Antibody recognition of a DnaB-like helicase domain: questions and answers

The target is the DnaB-like helicase N-terminal domain-containing protein from Acinetobacter baumannii, and the chain shown may be one domain of it. DnaB-type helicases unwind DNA during bacterial replication. The binder is an antibody Fv, a heavy and a light variable domain, with each chain numbered sequentially.

Target sequence: MNYLHSVPTEQGVLVSLLSLADGVDQYIQRLSRDYFSGKHQIIFDAIKAIHDRGEQIDFILVWDEIKKNPLNLHHIDEQYMLTLNAEAPTLISTLEQHIEKLHRLMVRRK

Starting binder: VH: EVQLVQSGGGLVKPGGSLRLSCAASGITFNVIGSSWVRQAPGKGLEWVSVIYRFGITTYADSVKGRFTISRDNSKNTLYLQMNSLRAEDTAVYYCARRVYDEEIEKYREYWGQGTLVTVSS VL: DIQMTQSPSSLSASVGDRVTITCRASQSIGNYLNWYQQKPGKAPKLLIYAASNLQSGVPSRFSGSGSETEFTLTISSLHPDDFATYYCQQYSKNLRLTFGQGTKVEIK

Co-folded model of the target and the binder:
Amino acid sequence: MNYLHSVPTEQGVLVSLLSLADGVDQYIQRLSRDYFSGKHQIIFDAIKAIHDRGEQIDFILVWDEIKKNPLNLHHIDEQYMLTLNAEAPTLISTLEQHIEKLHRLMVRRK
Amino acid sequence: EVQLVQSGGGLVKPGGSLRLSCAASGITFNVIGSSWVRQAPGKGLEWVSVIYRFGITTYADSVKGRFTISRDNSKNTLYLQMNSLRAEDTAVYYCARRVYDEEIEKYREYWGQGTLVTVSS
Amino acid sequence: DIQMTQSPSSLSASVGDRVTITCRASQSIGNYLNWYQQKPGKAPKLLIYAASNLQSGVPSRFSGSGSETEFTLTISSLHPDDFATYYCQQYSKNLRLTFGQGTKVEIK
């Protein structure tokens, strides 16, 4: 457990990437797995993999992507993905500010 | 101001169908999830169904296969299609919506006024 | 499904009393628990989400605590407006929701 992470901010950013139709490219290119911790890195890697193939990012496809590597299932389960869908804030007008927060936390960890 | 206005209730015979509606006003479309909750006369609250922002739906076992939750975002309206109704479905049905208010950085939850459904011969 | 058991089923209290209501889950639900207040003839009102977070507009005399399987709603000093039925609700597993059976708080 690391006090230099904000779990709610990471959750909000990840869910917001799934909610964007246009413009998601600019955010995915700014982010890296180092912005996130633990199971959130696995989720981001899946989002990025789908995006890098030119496919449309969607919640179900992200879970399918995670499952392609069985080792991921030691760290994240479907229930967590469902809970994330149910509880994480959708960040539209404040997404930039939250990404900047994740960046500052990442820098402090180094 | 936020209002959820429900309609579509009433008396129906066993085996019949009804569609409940829940129209929202004053809410932006930043909805995390929308749900139906029922309360039989003199009884506690029972969750019926939920639809989440990415379209995932779940149902209580007692209604699965008979009830369908849906929404029409262009009309800002939530629906519950109830088929094969039974006497035990008699209840006041509430709709609820959960949103995230970015301005105050808090969740909000809004409820409709309730609609009575009576299933009786 | 996860069973939610509230205790007590009812209680009588006077204005100014401290009131404690408990909710026990049949399996661990982390902190994914809400508390609701319902008055006769009215829709439920969310008081507390994620076990301990006070909803906007809810008086600070309400508080929630607990995690995993055991949760508590406390009203530090009961007001006339607080006579109602209180429900806990879990939202932890398979996106399915379960309410407790309710706790009726009545005027002594």
């Amino acid at each position: 457990m690391n006090y230099l992470h904000s779990v709610p901010t990471e959750q909000g950013v990840l869910v917001s990437l799934l909610s964007l139709a246009d413009g998601v490219d600019q955010y995915i290119q700014r982010l890296s797995r180092d912005y996130f911790s633990g199971k959130h890195q696995i989720i981001f890697d899946a989002i990025k993999a789908i995006h890098d193939r030119g496919e449309q990012i969607d919640f179900i496809l992200v879970w399918d992507e995670i499952k392609k590597n069985p080792l991921n299932l030691h760290h994240i389960d479907e229930q967590y993905m469902l809970t994330l869908n149910a509880e994480a804030p959708t960040l539209i007008s404040t997404l930039e500010q939250h990404i900047e927060k994740l960046h500052r936390l990442m820098v402090r960890r180094k | 101001e936020v209002q959820l206005v429900q309609s579509g209730g009433g008396l129906v015979k066993p085996g019949g169908s009804l569609r409940l509606s829940c129209a929202a006003s004053g809410i932006t479309f930043n909805v995390i999830g929308s749900s139906w909750v029922r309360q039989a006369p003199g009884k506690g609250l029972e969750w019926v169904s939920v639809i989440y922002r990415f379209g995932i739906t779940t149902y209580a076992d007692s209604v699965k296969g008979r009830f369908t939750i849906s929404r029409d975002n262009s009309k800002n309206t939530l629906y519950l299609q109830m088929n094969s109704l039974r006497a035990e479905d008699t209840a006041v049905y509430y709709c609820a919506r959960r949103v995230y208010d970015e301005e105050i950085e808090k969740y909000r939850e809004y409820w409709g006024q309730g609609t009575l459904v009576t299933v009786s011969s | 499904d996860i069973q939610m058991t509230q205790s007590p089923s009812s209680l009588s209290a006077s204005v100014g009393d401290r009131v404690t209501i408990t909710c026990r889950a049949s399996q661990s639900i982390g902190n994914y628990l809400n508390w609701y207040q319902q008055k006769p003839g009215k829709a439920p009102k969310l008081l507390i989400y994620a076990a301990s977070n006070l909803q906007s507009g809810v008086p600070s005399r309400f508080s929630g605590s607990g995690s995993e399987t055991e949760f508590t709603l406390t009203i530090s000093s009961l007001h006339p407006d607080d006579f109602a039925t209180y429900y806990c609700q879990q939202y932890s597993k398979n996106l399915r929701l379960t309410f407790g059976q309710g706790t009726k708080v009545e005027i002594k």

The site combines helical residues (Val15, Leu18, Ser19, Phe59, Gln79 and Leu82 to Glu87) with the loop from Ala88 to Thr94. It therefore offers a greasy patch, an acidic residue at Glu87 and a polar loop. Structures and outcomes alike are computed: the effects described are probable, but no experiment has confirmed them. Each variant is compared with the reference, meaning the best design so far.

1. Q: Is it true, as my colleague thinks, that the variant with heavy Tyr107→Asp binds the target more poorly than the reference?
A: Yes, your colleague is right: binding is predicted to be far weaker, and the reference stays. Tyr107, in heavy CDR3, lies against target Glu87 and hydrogen-bonds to its backbone. With Asp107, the model finds no dependable arrangement of the complex. A likely reason is that the small, acidic Asp cannot replace the large aromatic ring.

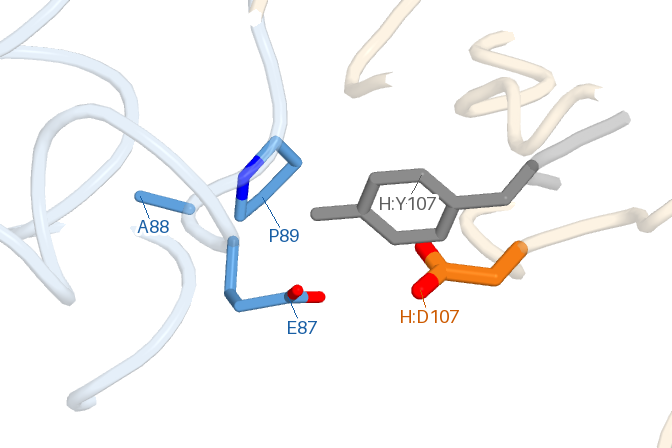
Close-up of heavy Tyr107→Asp, with the old side chain gray, the new one orange and target residues Glu87, Ala88 and Pro89 blue. Each close-up shows one of several predicted models, with close polar atoms joined by dashes; only those that persist from model to model count as bonds in the text.

2. Q: Could light Tyr32→Trp cost the binder some of its grip on the target?
A: Yes, the grip is predicted to loosen, so the reference is kept. Tyr32, in light CDR1, rests against target Thr83 and Glu87. Trp32 still meets Glu87 but loses Thr83. Perhaps the bulkier Trp suits this spot less well, although it is also aromatic.

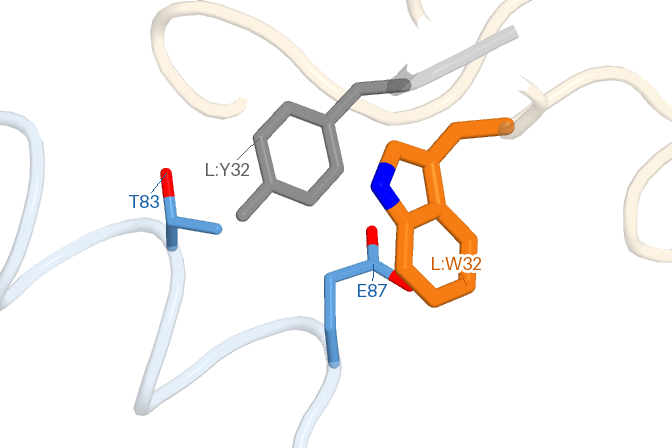
Close-up of light Tyr32→Trp beside target residues Thr83 and Glu87.

3. Q: In terms of binding, is the heavy Tyr107→Glu variant an improvement or a regression over the reference?
A: A regression, and a large one by prediction; the reference is unchanged. The Tyr107 contacts with target Glu87 are no longer reliably modelled. Glu is longer than Asp but equally lacks an aromatic ring, and its negative charge would probably be unwelcome near Glu87.

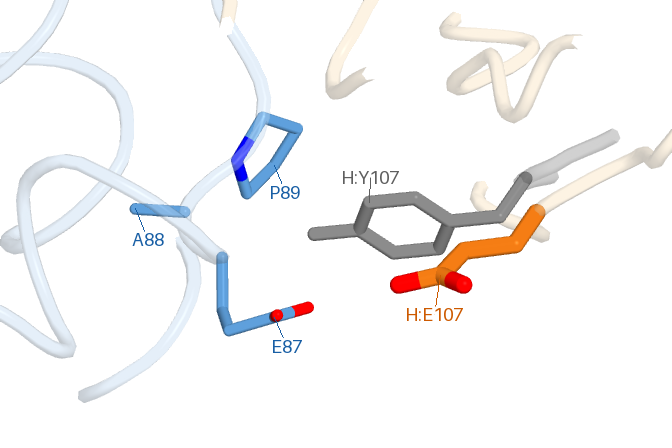
Close-up of heavy Tyr107→Glu, with target residues Glu87, Ala88 and Pro89.

4. Q: Determine whether binding rises after heavy Arg53→Gln, heavy Arg98→Gln and light Leu95→Tyr are made together.
A: No, it is predicted to fall sharply, and the reference stands. In heavy CDR2, Arg53 lies along target Val15 and hydrogen-bonds to Thr90 and to the backbone of Asn85 and Ala88. In heavy CDR3, Arg98 forms a salt bridge with Glu87; in light CDR3, Leu95 covers Leu82. None of these contacts can be placed with confidence in the variant. Losing two positive charges may contribute, but the three mutations cannot be separated.

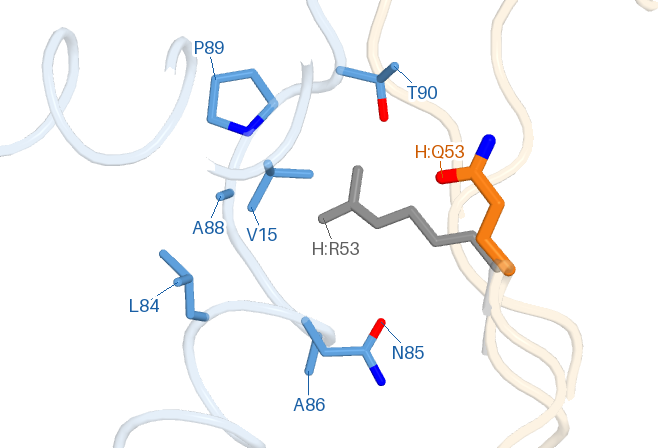
Close-up of heavy Arg53→Gln, the variant laid onto the earlier design's pose, near target residues including Val15, Asn85, Ala88 and Thr90.

5. Q: Is my colleague right that combining heavy Arg53→Val, light Lys93→Asn and light Leu95→Trp gives a variant that binds more poorly than the reference?
A: Yes, much more poorly, according to the prediction, so nothing is carried forward. Val53 cannot make the side-chain hydrogen bonds that Arg53 makes to the target. Lys93 only grazes target Gln79, while Leu95 sits on Leu82. The modelled complex has no trustworthy pose, and the blame cannot be assigned to any one mutation.

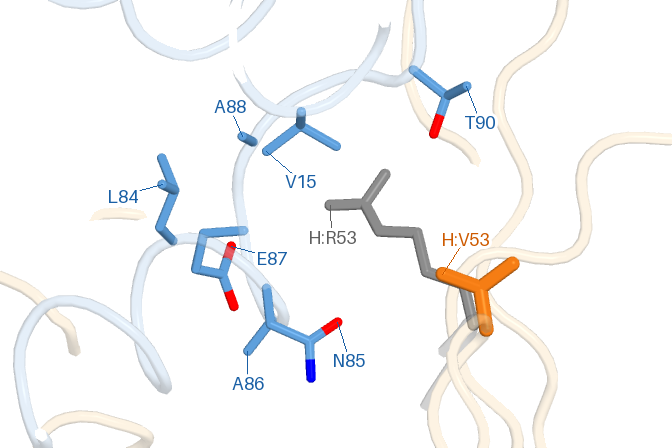
Close-up of heavy Arg53→Val, the variant laid onto the earlier design's pose, near target residues including Val15, Asn85, Ala88 and Thr90.

6. Q: Could heavy Tyr107→Gly weaken the binder's hold on the target?
A: Yes, the hold is predicted to weaken greatly, and the reference remains. Glycine has no side chain to cover target Glu87 or to hydrogen-bond to its backbone, and the interface is no longer confidently modelled. Because this mutation adds no charge, loss of the Tyr side chain seems a sufficient explanation for the drop.

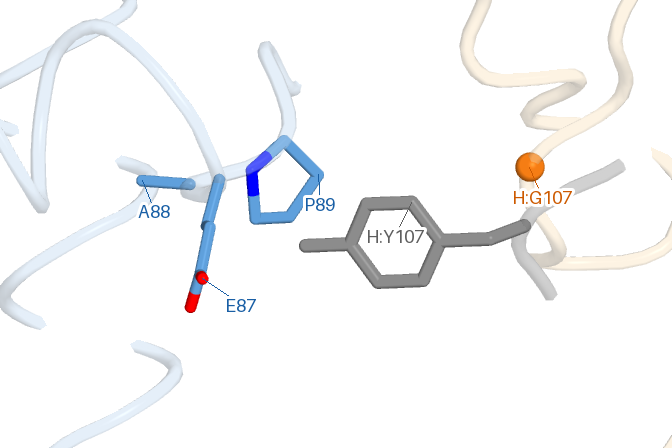
Close-up of heavy Tyr107→Gly, with target residues Glu87, Ala88 and Pro89.

7. Q: Is the variant carrying heavy Asn30→Gly, heavy Ser34→Met and heavy Ile104→Glu an improvement or a regression?
A: An improvement, by prediction; all three mutations enter the new reference. Asn30, in heavy CDR1, lightly touches target Thr90, and Gly30 lightly touches Thr90 and Ile92. Positions 34, in CDR1, and 104, in CDR3, have no steady target contact before or after. These contacts hardly explain the gain, and no single mutation can be credited.

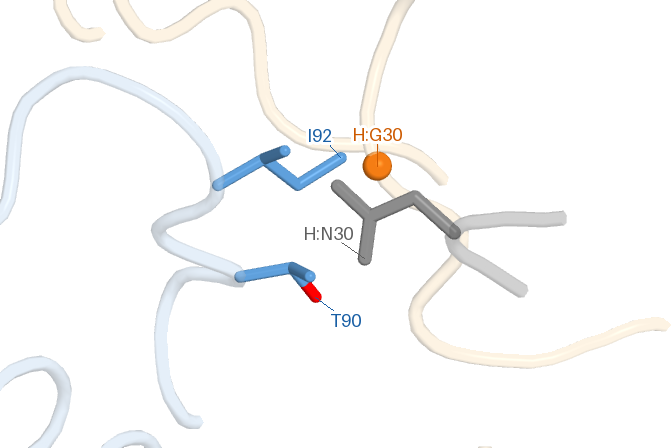
Close-up of heavy Asn30→Gly, with target residues Thr90 and Ile92.

8. Q: Determine whether binding rises after heavy Phe54→Arg.
A: No, a large fall is predicted, and the reference is retained. Phe54, in heavy CDR2, nestles among target Val15, Leu18, Ser19, Phe59 and Asn85. With Arg54, the model cannot settle on an interface. The probable reason is that a charged side chain suits this mostly greasy patch poorly.

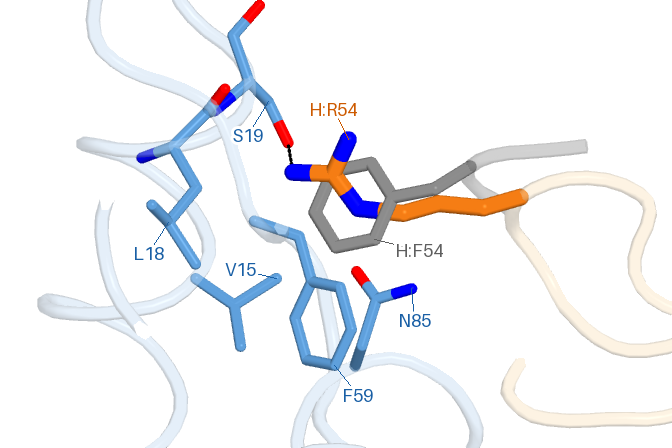
Close-up of heavy Phe54→Arg, with target residues Val15, Leu18, Ser19, Phe59 and Asn85.

9. Q: A colleague expects the variant with heavy Tyr100→Leu, light Tyr32→Thr and light Ser92→Gly to bind more poorly than the reference. Is that so?
A: Yes, the predicted loss is large, and the reference holds. Tyr100, in heavy CDR3, lies against target Pro89; light Tyr32 meets Thr83 and Glu87; light Ser92, in CDR3, uses its backbone to hydrogen-bond to Gln79. None of these contacts is dependable in the variant. Removing two aromatic rings may matter, but the shares are unknown.

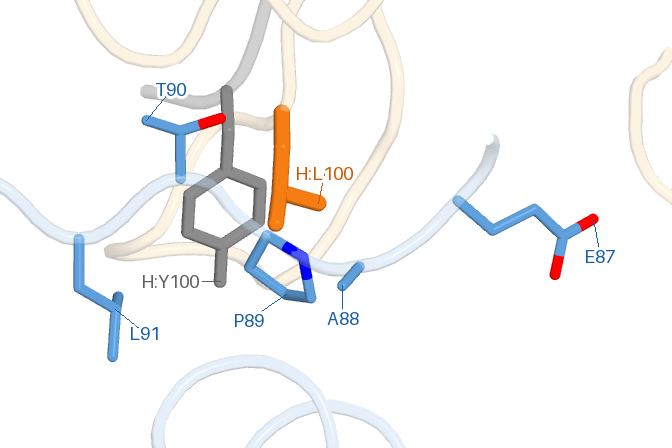
Close-up of heavy Tyr100→Leu, the variant laid onto the earlier design's pose, near target residues including Glu87, Pro89 and Leu91.

10. Q: Could heavy Val31→His, heavy Arg53→Val and light Asn94→Gln, taken together, cost the binder some grip?
A: Yes, a great deal by prediction, so the reference is not replaced. Val31, in heavy CDR1, and light Asn94, in CDR3, hydrogen-bond through their backbones to target Thr90 and Gln79. Arg53 touches Val15 and Ala88 and hydrogen-bonds to the Ala88 backbone. The model gives the variant no firm pose. Val53 lacks Arg's charge and polar reach, a plausible but unisolated cause.

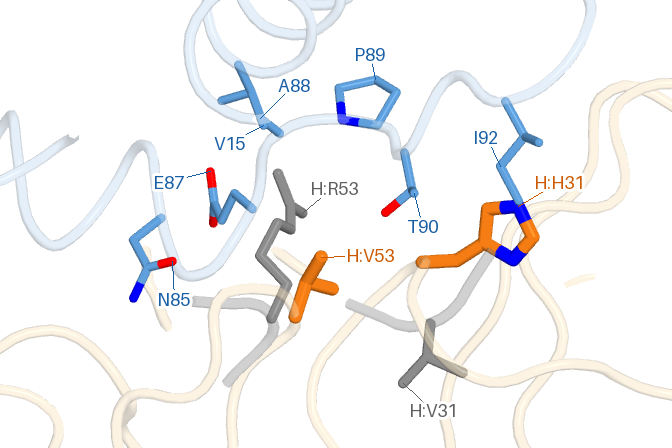
Close-up of heavy Arg53→Val and heavy Val31→His, the variant laid onto the earlier design's pose, near target residues including Val15, Ala88 and Thr90.

11. Q: Is the heavy Glu102→Gln variant an improvement or a regression over the reference?
A: A regression, predicted to be large; Glu102 stays. This CDR3 residue lies along target Leu91, Ile92 and Thr94, and hydrogen-bonds to the Thr94 side chain and to the backbone of Ile92, Ser93 and Thr94. Gln is similar in size and still polar, yet its contacts cannot be modelled reliably. The lost negative charge is the likeliest reason.

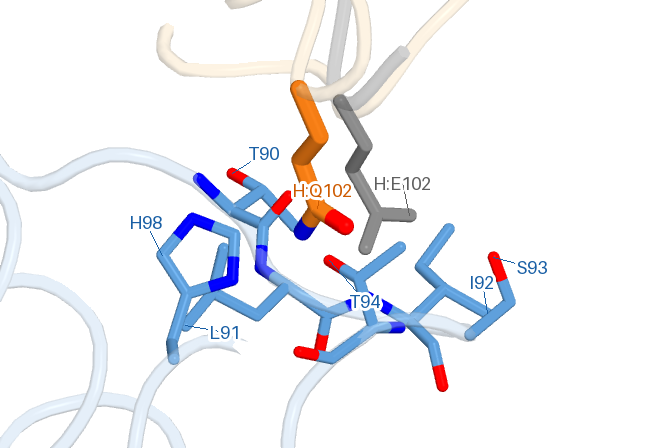
Close-up of heavy Glu102→Gln, the variant laid onto the earlier design's pose, near target residues including Leu91, Ile92, Ser93 and Thr94.

12. Q: Determine whether binding rises after heavy Ile32→Leu, heavy Tyr52→Phe and heavy Tyr107→Phe.
A: No, it is predicted to fall, and the reference stays. Ile32, in CDR1, touches target Ala86, whereas Leu32 touches Glu87. In CDR2, Phe52 keeps Tyr52's contact with Ala86. Phe107 moves to Pro89 and gives up the hydrogen bond to the Glu87 backbone, as expected without a hydroxyl. That loss may contribute, but the mutations came together.

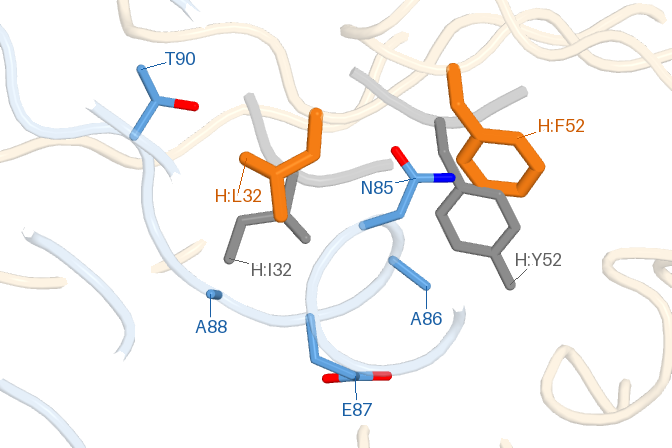
Close-up of heavy Ile32→Leu and heavy Tyr52→Phe, with target residues including Ala86 and Glu87.

13. Q: Does light Tyr91→Arg make the variant a poorer binder than the reference, as my colleague believes?
A: No, it is predicted to bind more strongly, and Arg91 joins the reference. Tyr91, in light CDR3, lies against target Glu87 and hydrogen-bonds to it; Arg91 makes only slight contact there. The backbone hydrogen bond from light Ser92 to Gln79 also disappears. The listed contacts therefore do not explain the gain, though a positive charge near acidic Glu87 could help.

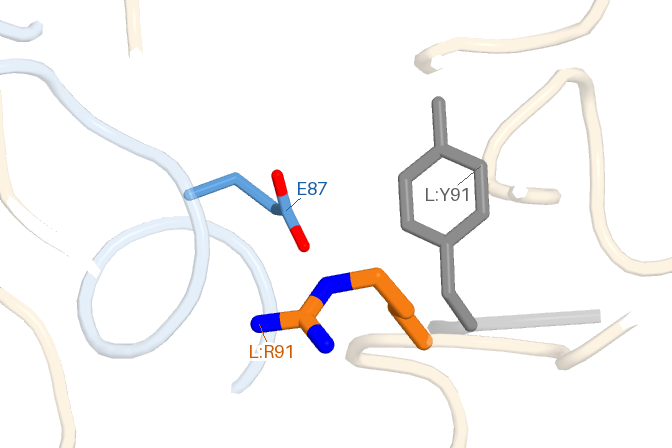
Close-up of light Tyr91→Arg, with target residue Glu87.

14. Q: Could heavy Thr57→Ile cost the binder some of its grip?
A: No, the grip is predicted to stay about the same, and the reference is left as it was. Residue 57, in heavy CDR2, has no steady target contact as either Thr or Ile. That probably explains why exchanging a polar side chain for a greasy one changes so little.

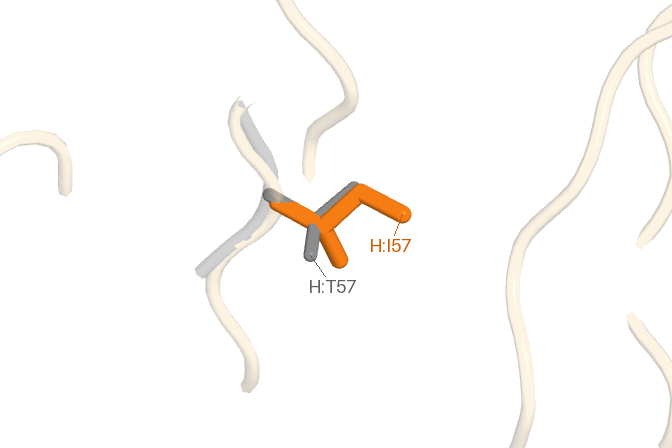
Close-up of heavy Thr57→Ile, with no target residue close enough to be drawn.

15. Q: In binding terms, is heavy Arg98→Lys an improvement or a regression?
A: An improvement, by prediction, and Lys98 enters the reference. Like Arg98, it forms a salt bridge with target Glu87 and hydrogen-bonds to the Ala86 backbone. Elsewhere, heavy Ile32 and light Arg91 now touch Ala86, and heavy Arg53 gains a hydrogen bond to the Leu84 backbone. Keeping the positive charge likely preserves the local contacts, while the added ones may account for the gain.

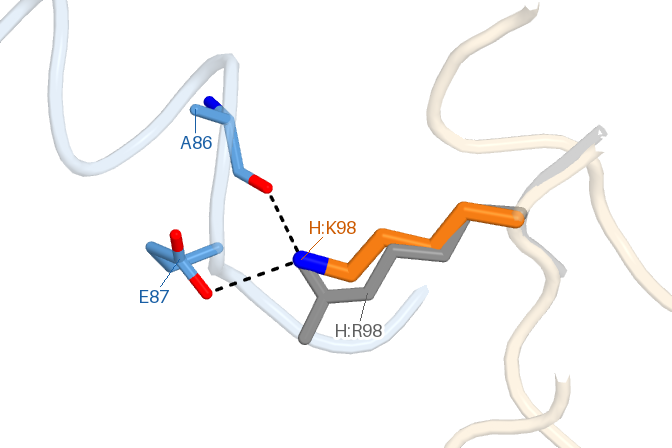
Close-up of heavy Arg98→Lys, with target residues Ala86 and Glu87.

16. Q: Determine whether binding rises after heavy Ile56→Pro, heavy Lys98→Arg and light Arg91→Tyr.
A: No, a large fall is predicted, and the reference stands. Ile56, in heavy CDR2, covers target Phe59; Pro56 only brushes Asn85. Arg98 loses steady contact with the target, and Tyr91 replaces Arg91's salt bridge to Glu87 with a hydrogen bond. Light Ser92 regains its backbone bond to Gln79, without rescuing the prediction. Two mutations undo earlier predicted gains and Pro56 is new, but their shares remain unresolved.

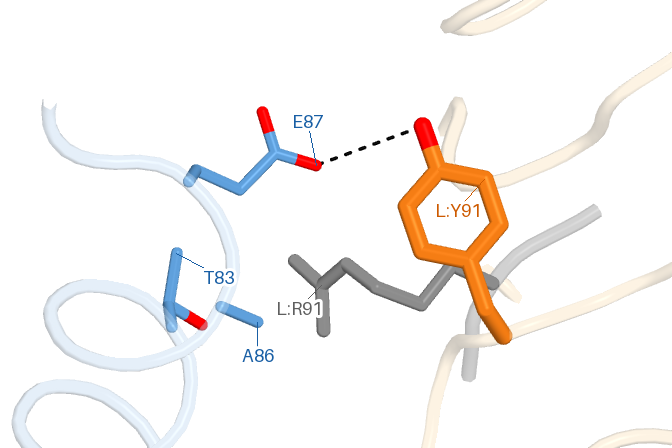
Close-up of light Arg91→Tyr, with target residues Thr83, Ala86 and Glu87.

The best design overall is the variant from question 15. It carries heavy Asn30→Gly, Ser34→Met, Arg98→Lys and Ile104→Glu, plus light Tyr91→Arg, and is predicted to bind far more strongly than the starting binder.

Final binder: VH: EVQLVQSGGGLVKPGGSLRLSCAASGITFGVIGMSWVRQAPGKGLEWVSVIYRFGITTYADSVKGRFTISRDNSKNTLYLQMNSLRAEDTAVYYCARKVYDEEEEKYREYWGQGTLVTVSS VL: DIQMTQSPSSLSASVGDRVTITCRASQSIGNYLNWYQQKPGKAPKLLIYAASNLQSGVPSRFSGSGSETEFTLTISSLHPDDFATYYCQQRSKNLRLTFGQGTKVEIK

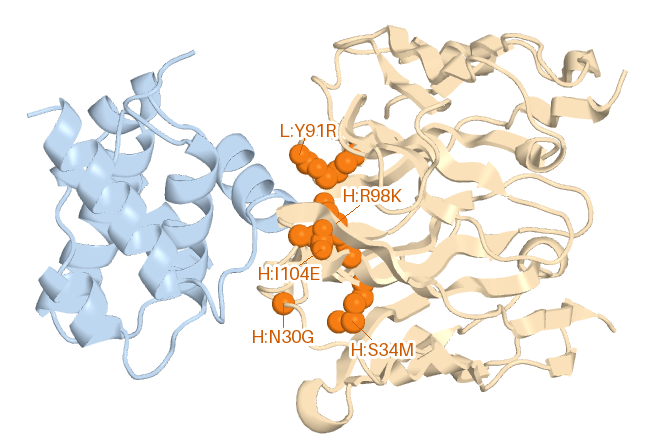
The whole final complex, with the target pale blue, the binder pale orange and the side chains that differ from the start shown as orange spheres.

What does this target want from a binder? The predictions favor an aromatic, greasy side chain at heavy 54, set among Val15, Leu18 and Phe59, and argue against a charge there. At heavy 102 they favor Glu over Gln beside the loop from Leu91 to Thr94. At heavy 107 they favor Tyr: Asp, Glu and Gly each fare far worse alone, while Phe is tested only in company. Around target Glu87, positive charge looks useful, with Lys at heavy 98 and Arg at light 91 each predicted to help alone. Light 32 favors Tyr over Trp.

Other lessons are less certain. Arg at heavy 53, Ile at heavy 56, Tyr at heavy 100 and Leu at light 95 make sensible contacts, but their replacements were tested only in groups. They are best kept until tested singly. Heavy 57, away from the target, appears tolerant of the one change tried.